Biochemist: The target is a helix-turn-helix protein from Flavobacteriales.

Target sequence: MAIKNDKKKLNKTNALINKHLCNFIADKFLRVTKNQEGKSISQNQYSDMVGLSSSTISKLKSLEGYNIPISTIYNICRHEKYSLKVLFKEFEDKYGVDIPE

Starting minibinder: MSKKELARALAEILEKVLRESLKKGDSPEEVVKKMSKYLKEAEVRDVLRGVTHEIYVSGKRSKEQKKALQALYNTIDEIDQND

The two are predicted to dock like this:
């Protein structure tokens, strides 16, 4: 077994997951950031409301994405009044086939 | 034209632009200029954003092509924020 090959494949798979998941969350909630009344607000205001820096929101919106913590996902979903279970089901439905086993 | 057909068409266009820009040594800004007519309509921009992401993740891209894709993606976001 080539341990270096296995780790390299896992790193590529993880990077793909990060790109897809960040893009999915950004498409759903971050292209037009809104308060809980549905009014458009600045990215800075949104980041304050969800407990994130504006630079973290920018990473979420980037093509590369980043290794998003589950707590970040939860805080965005809590603000959006959106089920984490539903989010991940939708994510799997859209991107599950693109992620290597 | 459906969104699916539009996405296929935009993907072919963007792939061609990326391929030609690599041969000519075009800057990321020149690639964005070549795509500028697809940035006018919000619906088209939205489809192009998704296409740009799919092309970015779909395979190996040169550093120059990645920079061009990032520049295009950022330009789409800037326009959407200012619309």

Structural biologist: All structures and changes in binding here are computed, not measured.

Biochemist: Would a variant with H53T and Q81L lose grip on the target?

Structural biologist: Yes, its predicted grip loosens. Binder H53 hydrogen-bonds to the target's K19 backbone and rests against H20, N23 and L63, while binder Q81 only grazes the surface. The variant has no reliable placement, and neither mutation can be blamed alone.

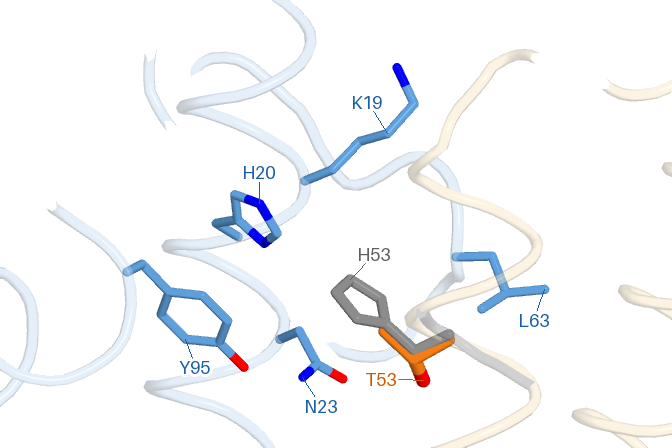
H53T overlaid on the parent pose, with the old side chain gray, the new one orange, and target residues including H20 and N23 blue. Here and below, any dashes link polar atoms that lie close in one sampled model; only those that persist from model to model count as bonds in the text.

Biochemist: Which way does Y73E shift affinity?

Structural biologist: Upward, by prediction. On binder helix 4, tyrosine's hydrogen bonds to target N23 and R31 give way to a salt bridge with R31, and packing against target L63 remains. A flexible, charged side chain may suit this polar spot better than a ring. This becomes the parent sequence.

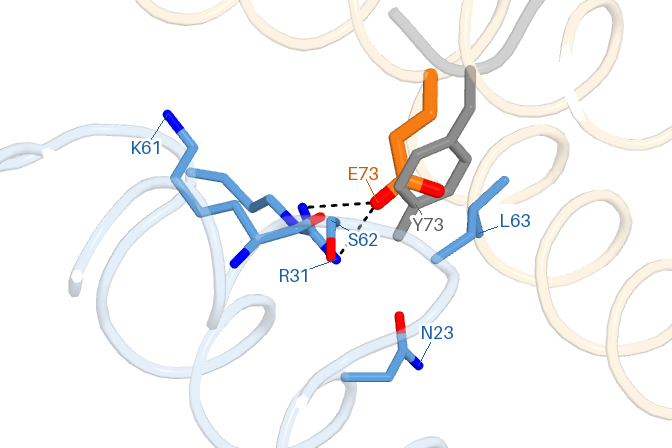
Y73E beside target N23, R31 and L63.

Biochemist: Tighter or looser after Y56W?

Structural biologist: Much looser, in the model. Y56, on binder helix 3, lies against target K19, L63 and E64 and hydrogen-bonds to E64. Tryptophan finds no convincing pose, perhaps because it is bulkier and lacks the hydroxyl.

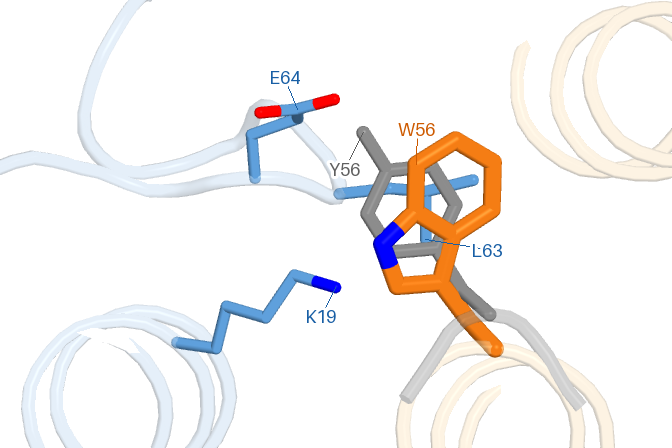
Y56W beside target K19, L63 and E64.

Biochemist: Is binding diminished with H53W, L69P and Q70K?

Structural biologist: Yes, predicted binding falls sharply, with no dependable pose. In the parent sequence, H53 hydrogen-bonds to target H20, L69 brushes target L63, and Q70 bonds to that leucine's backbone. Proline could disrupt helix 4, but the effects are inseparable here.

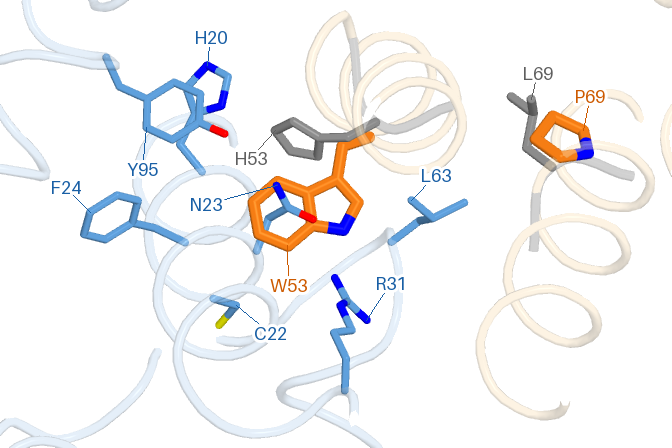
H53W and L69P overlaid on the parent pose, near target H20, N23 and L63.

Biochemist: How would you describe the impact of R49D?

Structural biologist: Strongly negative, the prediction says. Binder R49 leans on target R31 despite their like charges, so an acid looks attractive. Yet the variant cannot be placed reliably, which charge alone doesn't explain.

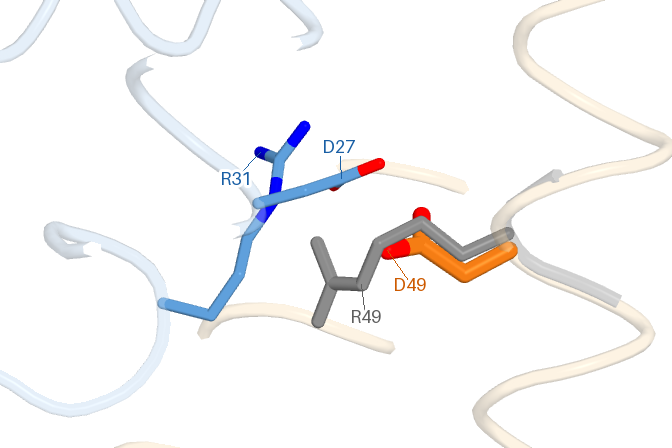
R49D overlaid on the parent pose, near target D27 and R31.

Biochemist: Would H53S with Q81G loosen the grip?

Structural biologist: Yes, the modelled grip loosens greatly, leaving no clear pose. Serine removes the ring lying against target K19, H20 and N23. Glycine removes the amide that now hydrogen-bonds to target T33 and I41. Either loss could matter.

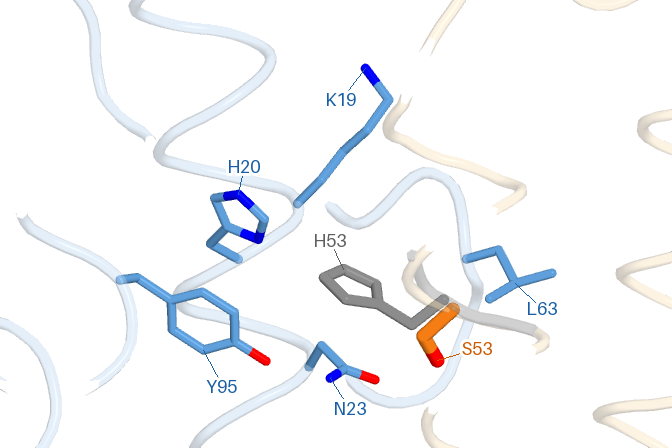
H53S overlaid on the parent pose, near target K19, H20 and N23.

Biochemist: Predict the direction for H53W alone.

Structural biologist: Downward; expected affinity drops steeply, and the pose is uncertain even without the proline. Tryptophan's fused rings may fit poorly where histidine bonds to target H20.

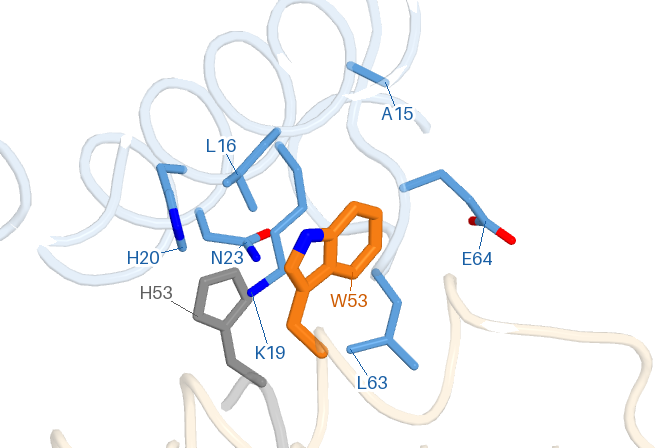
H53W beside target K19, H20 and N23.

Biochemist: Tighter or looser after T52I, H53Y and E73R?

Structural biologist: Much tighter, as computed, making this the parent sequence. Binder I52 keeps threonine's contact with target L63. Binder Y53 retains the hydrogen bond to target H20, adds bonds to the K19 and H20 backbone, and reaches L63 and Y95. Binder R73 trades the bridge to target R31 for hydrogen bonds to N23 and the K61 backbone. Salt bridges also appear elsewhere, including binder K66 to target E64, so no single mutation earns the credit.

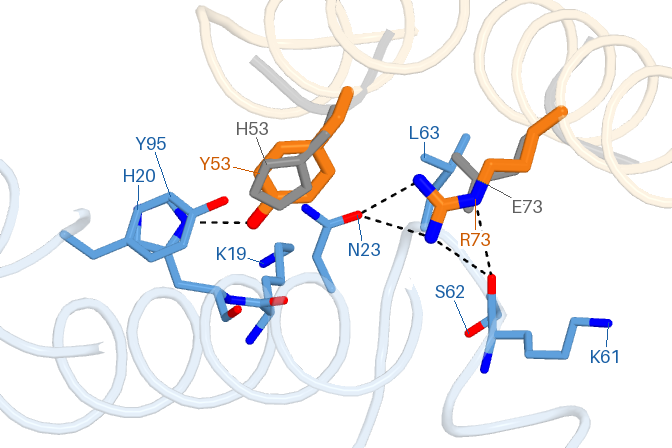
H53Y and E73R among target H20, N23, K61 and Y95.

Biochemist: Is binding diminished in the Q81R variant?

Structural biologist: Yes, it is predicted to weaken. Near the binder's end, glutamine touches target V32 and hydrogen-bonds to S40 and the backbone of T33 and I41. Arginine loses these contacts and approaches target K61, which probably repels it.

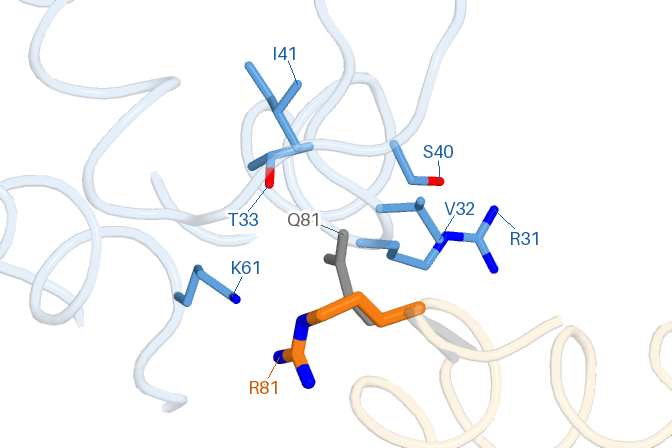
Q81R near target T33, S40, I41 and K61.

Biochemist: What is the impact of Y53H with L69I?

Structural biologist: Very negative, computationally. Histidine still bonds to target H20 but loses tyrosine's backbone bonds and its contact with target L63. Binder I69 now meets that leucine, while binder I52 leaves it. Histidine's shorter reach may contribute.

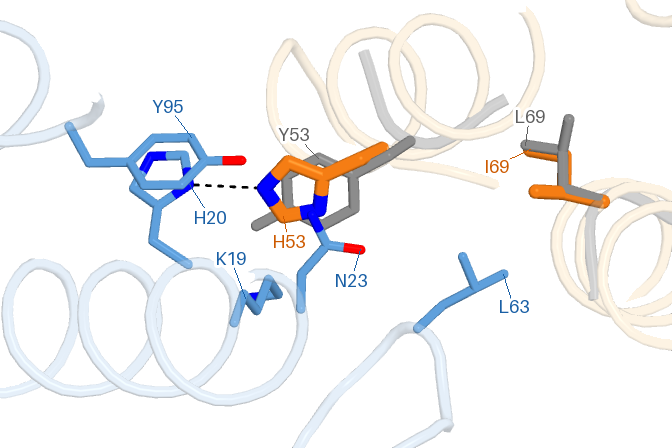
Y53H and L69I near target K19, H20 and L63.

Biochemist: Would the I52H variant lose grip?

Structural biologist: Yes, a large loss is expected, with no trustworthy pose. Isoleucine sits against target L63, and a polar ring is presumably a poor partner for that greasy side chain.

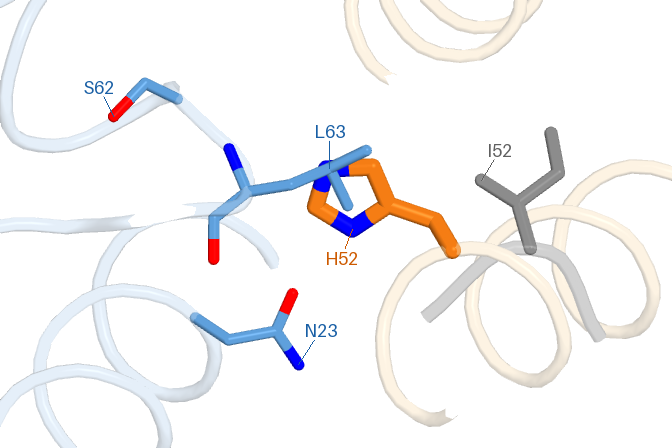
I52H overlaid on the parent pose, near target L63.

Biochemist: Which way do Y56R, L69V and R73P move affinity?

Structural biologist: Far downward in the prediction, and the placement is unresolved. The binder gives up the side chains that bond to target E64, N23 and K61, and proline may distort helix 4. Their shares are unknown.

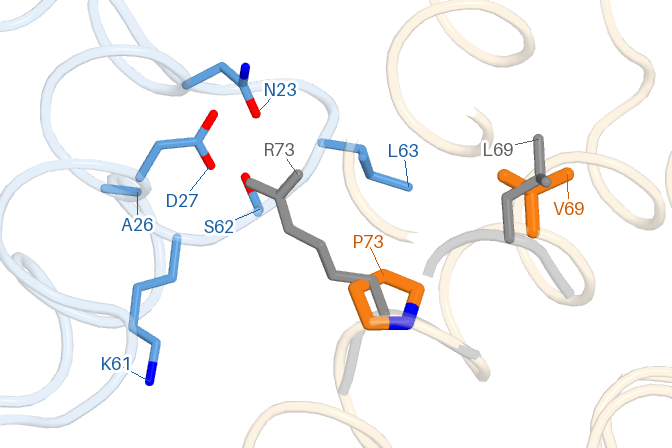
R73P and L69V overlaid on the parent pose, near target N23, K61 and L63.

Biochemist: Tighter or looser with Y53E and K66N?

Structural biologist: Far looser, as modelled. Glutamate touches target N23 and bonds to Y95, but loses the hydrogen bonds to K19 and H20. Asparagine drops the salt bridge to target E64. Both losses plausibly count.

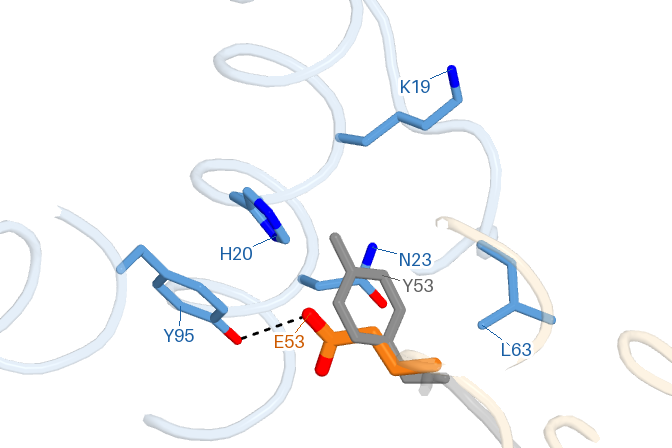
Y53E among target H20, N23 and Y95.

Biochemist: Is binding diminished by R49S with N74D?

Structural biologist: No, predicted binding is enhanced, and this becomes the parent sequence. Serine sacrifices a salt bridge to target D27 but removes a positive charge beside target R31. However, binder R73 now approaches R31, and binder position 74 has no lasting contact before or after, so the contacts don't clearly explain the gain.

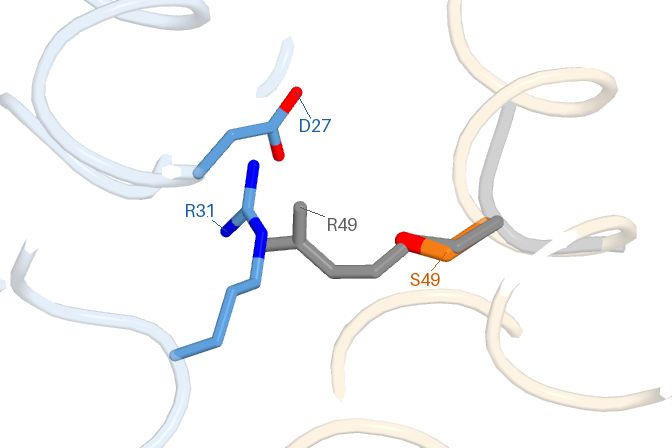
R49S beside target D27 and R31.

Biochemist: How would you describe the impact of Y53G, R73V and Q81M?

Structural biologist: Severely negative, by prediction, with no credible pose. None of the new side chains can replace the old hydrogen bonds to target H20, N23 and T33, which may be why.

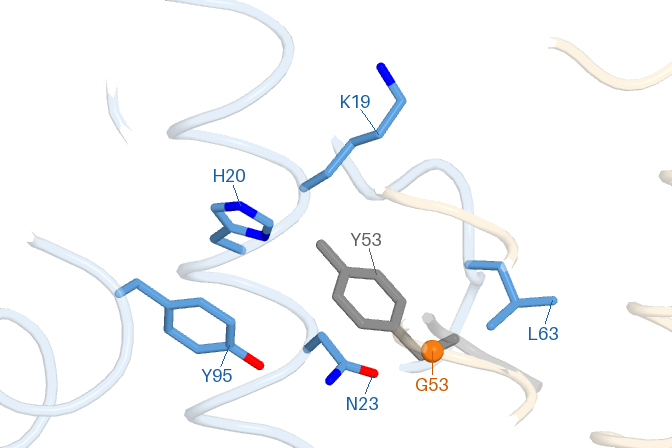
Y53G overlaid on the parent pose, near target H20, N23 and Y95.

Biochemist: Would Y53D with Q70R cost grip?

Structural biologist: Yes, the computed grip is far weaker and the pose doubtful. Aspartate probably cannot span tyrosine's site between target K19 and Y95, while arginine replaces a glutamine bonded to the target's L63 backbone. Either could be responsible.

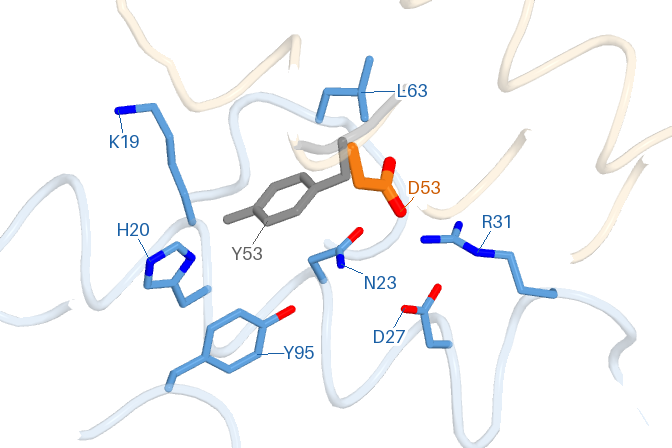
Y53D overlaid on the parent pose, near target K19, H20 and Y95.

Biochemist: Predict the direction for R73Y.

Structural biologist: Downward; modelled affinity drops heavily. Tyrosine still touches target R31 and L63 and hydrogen-bonds to both N23 and R31, so local contacts don't explain it. Shifts elsewhere might: binder Y53 leaves target Y95, binder Q81 leaves target V32, and binder D77 switches from target R31 to K61.

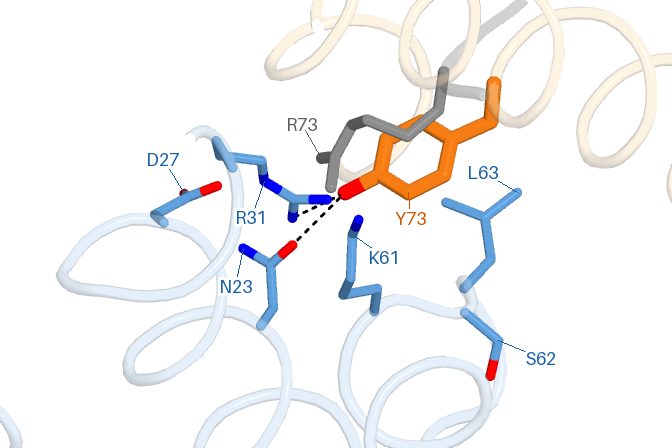
R73Y among target N23, R31 and L63.

Biochemist: Which design comes out best overall?

Structural biologist: The one carrying R49S, T52I, H53Y, Y73R and N74D, predicted to bind far better than the start.

Its sequence: MSKKELARALAEILEKVLRESLKKGDSPEEVVKKMSKYLKEAEVRDVLSGVIYEIYVSGKRSKEQKKALQALRDTIDEIDQND

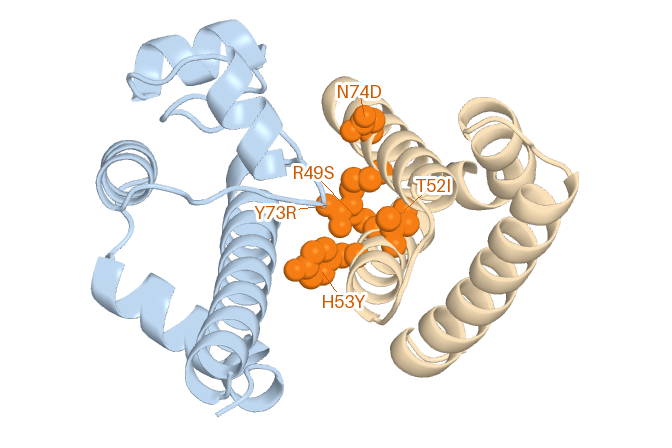
The final complex, with the target pale blue, the binder pale orange and side chains that differ from the start as orange spheres.

Biochemist: What does this target want from a binder?

Structural biologist: The predictions favor packing around target L63, bordered by hydrogen bonds. On binder helix 3, that means isoleucine at 52, tyrosine at 53 reaching the target's K19 and H20 backbone, and tyrosine at 56 bonding to target E64. On helix 4, it means glutamine at 70 for the target's L63 backbone, arginine at 73 for target N23, aspartate at 77 for target R31, and glutamine at 81 for the target loop around T33 and I41.

They disfavor tryptophan at binder 53 or 56, histidine at 52, tyrosine at 73 and arginine at 81. Aspartate at 49 fares poorly, though serine there is favored together with N74D. Small or acidic residues at 53 and prolines in helix 4 also look best avoided, although they appear only alongside other mutations.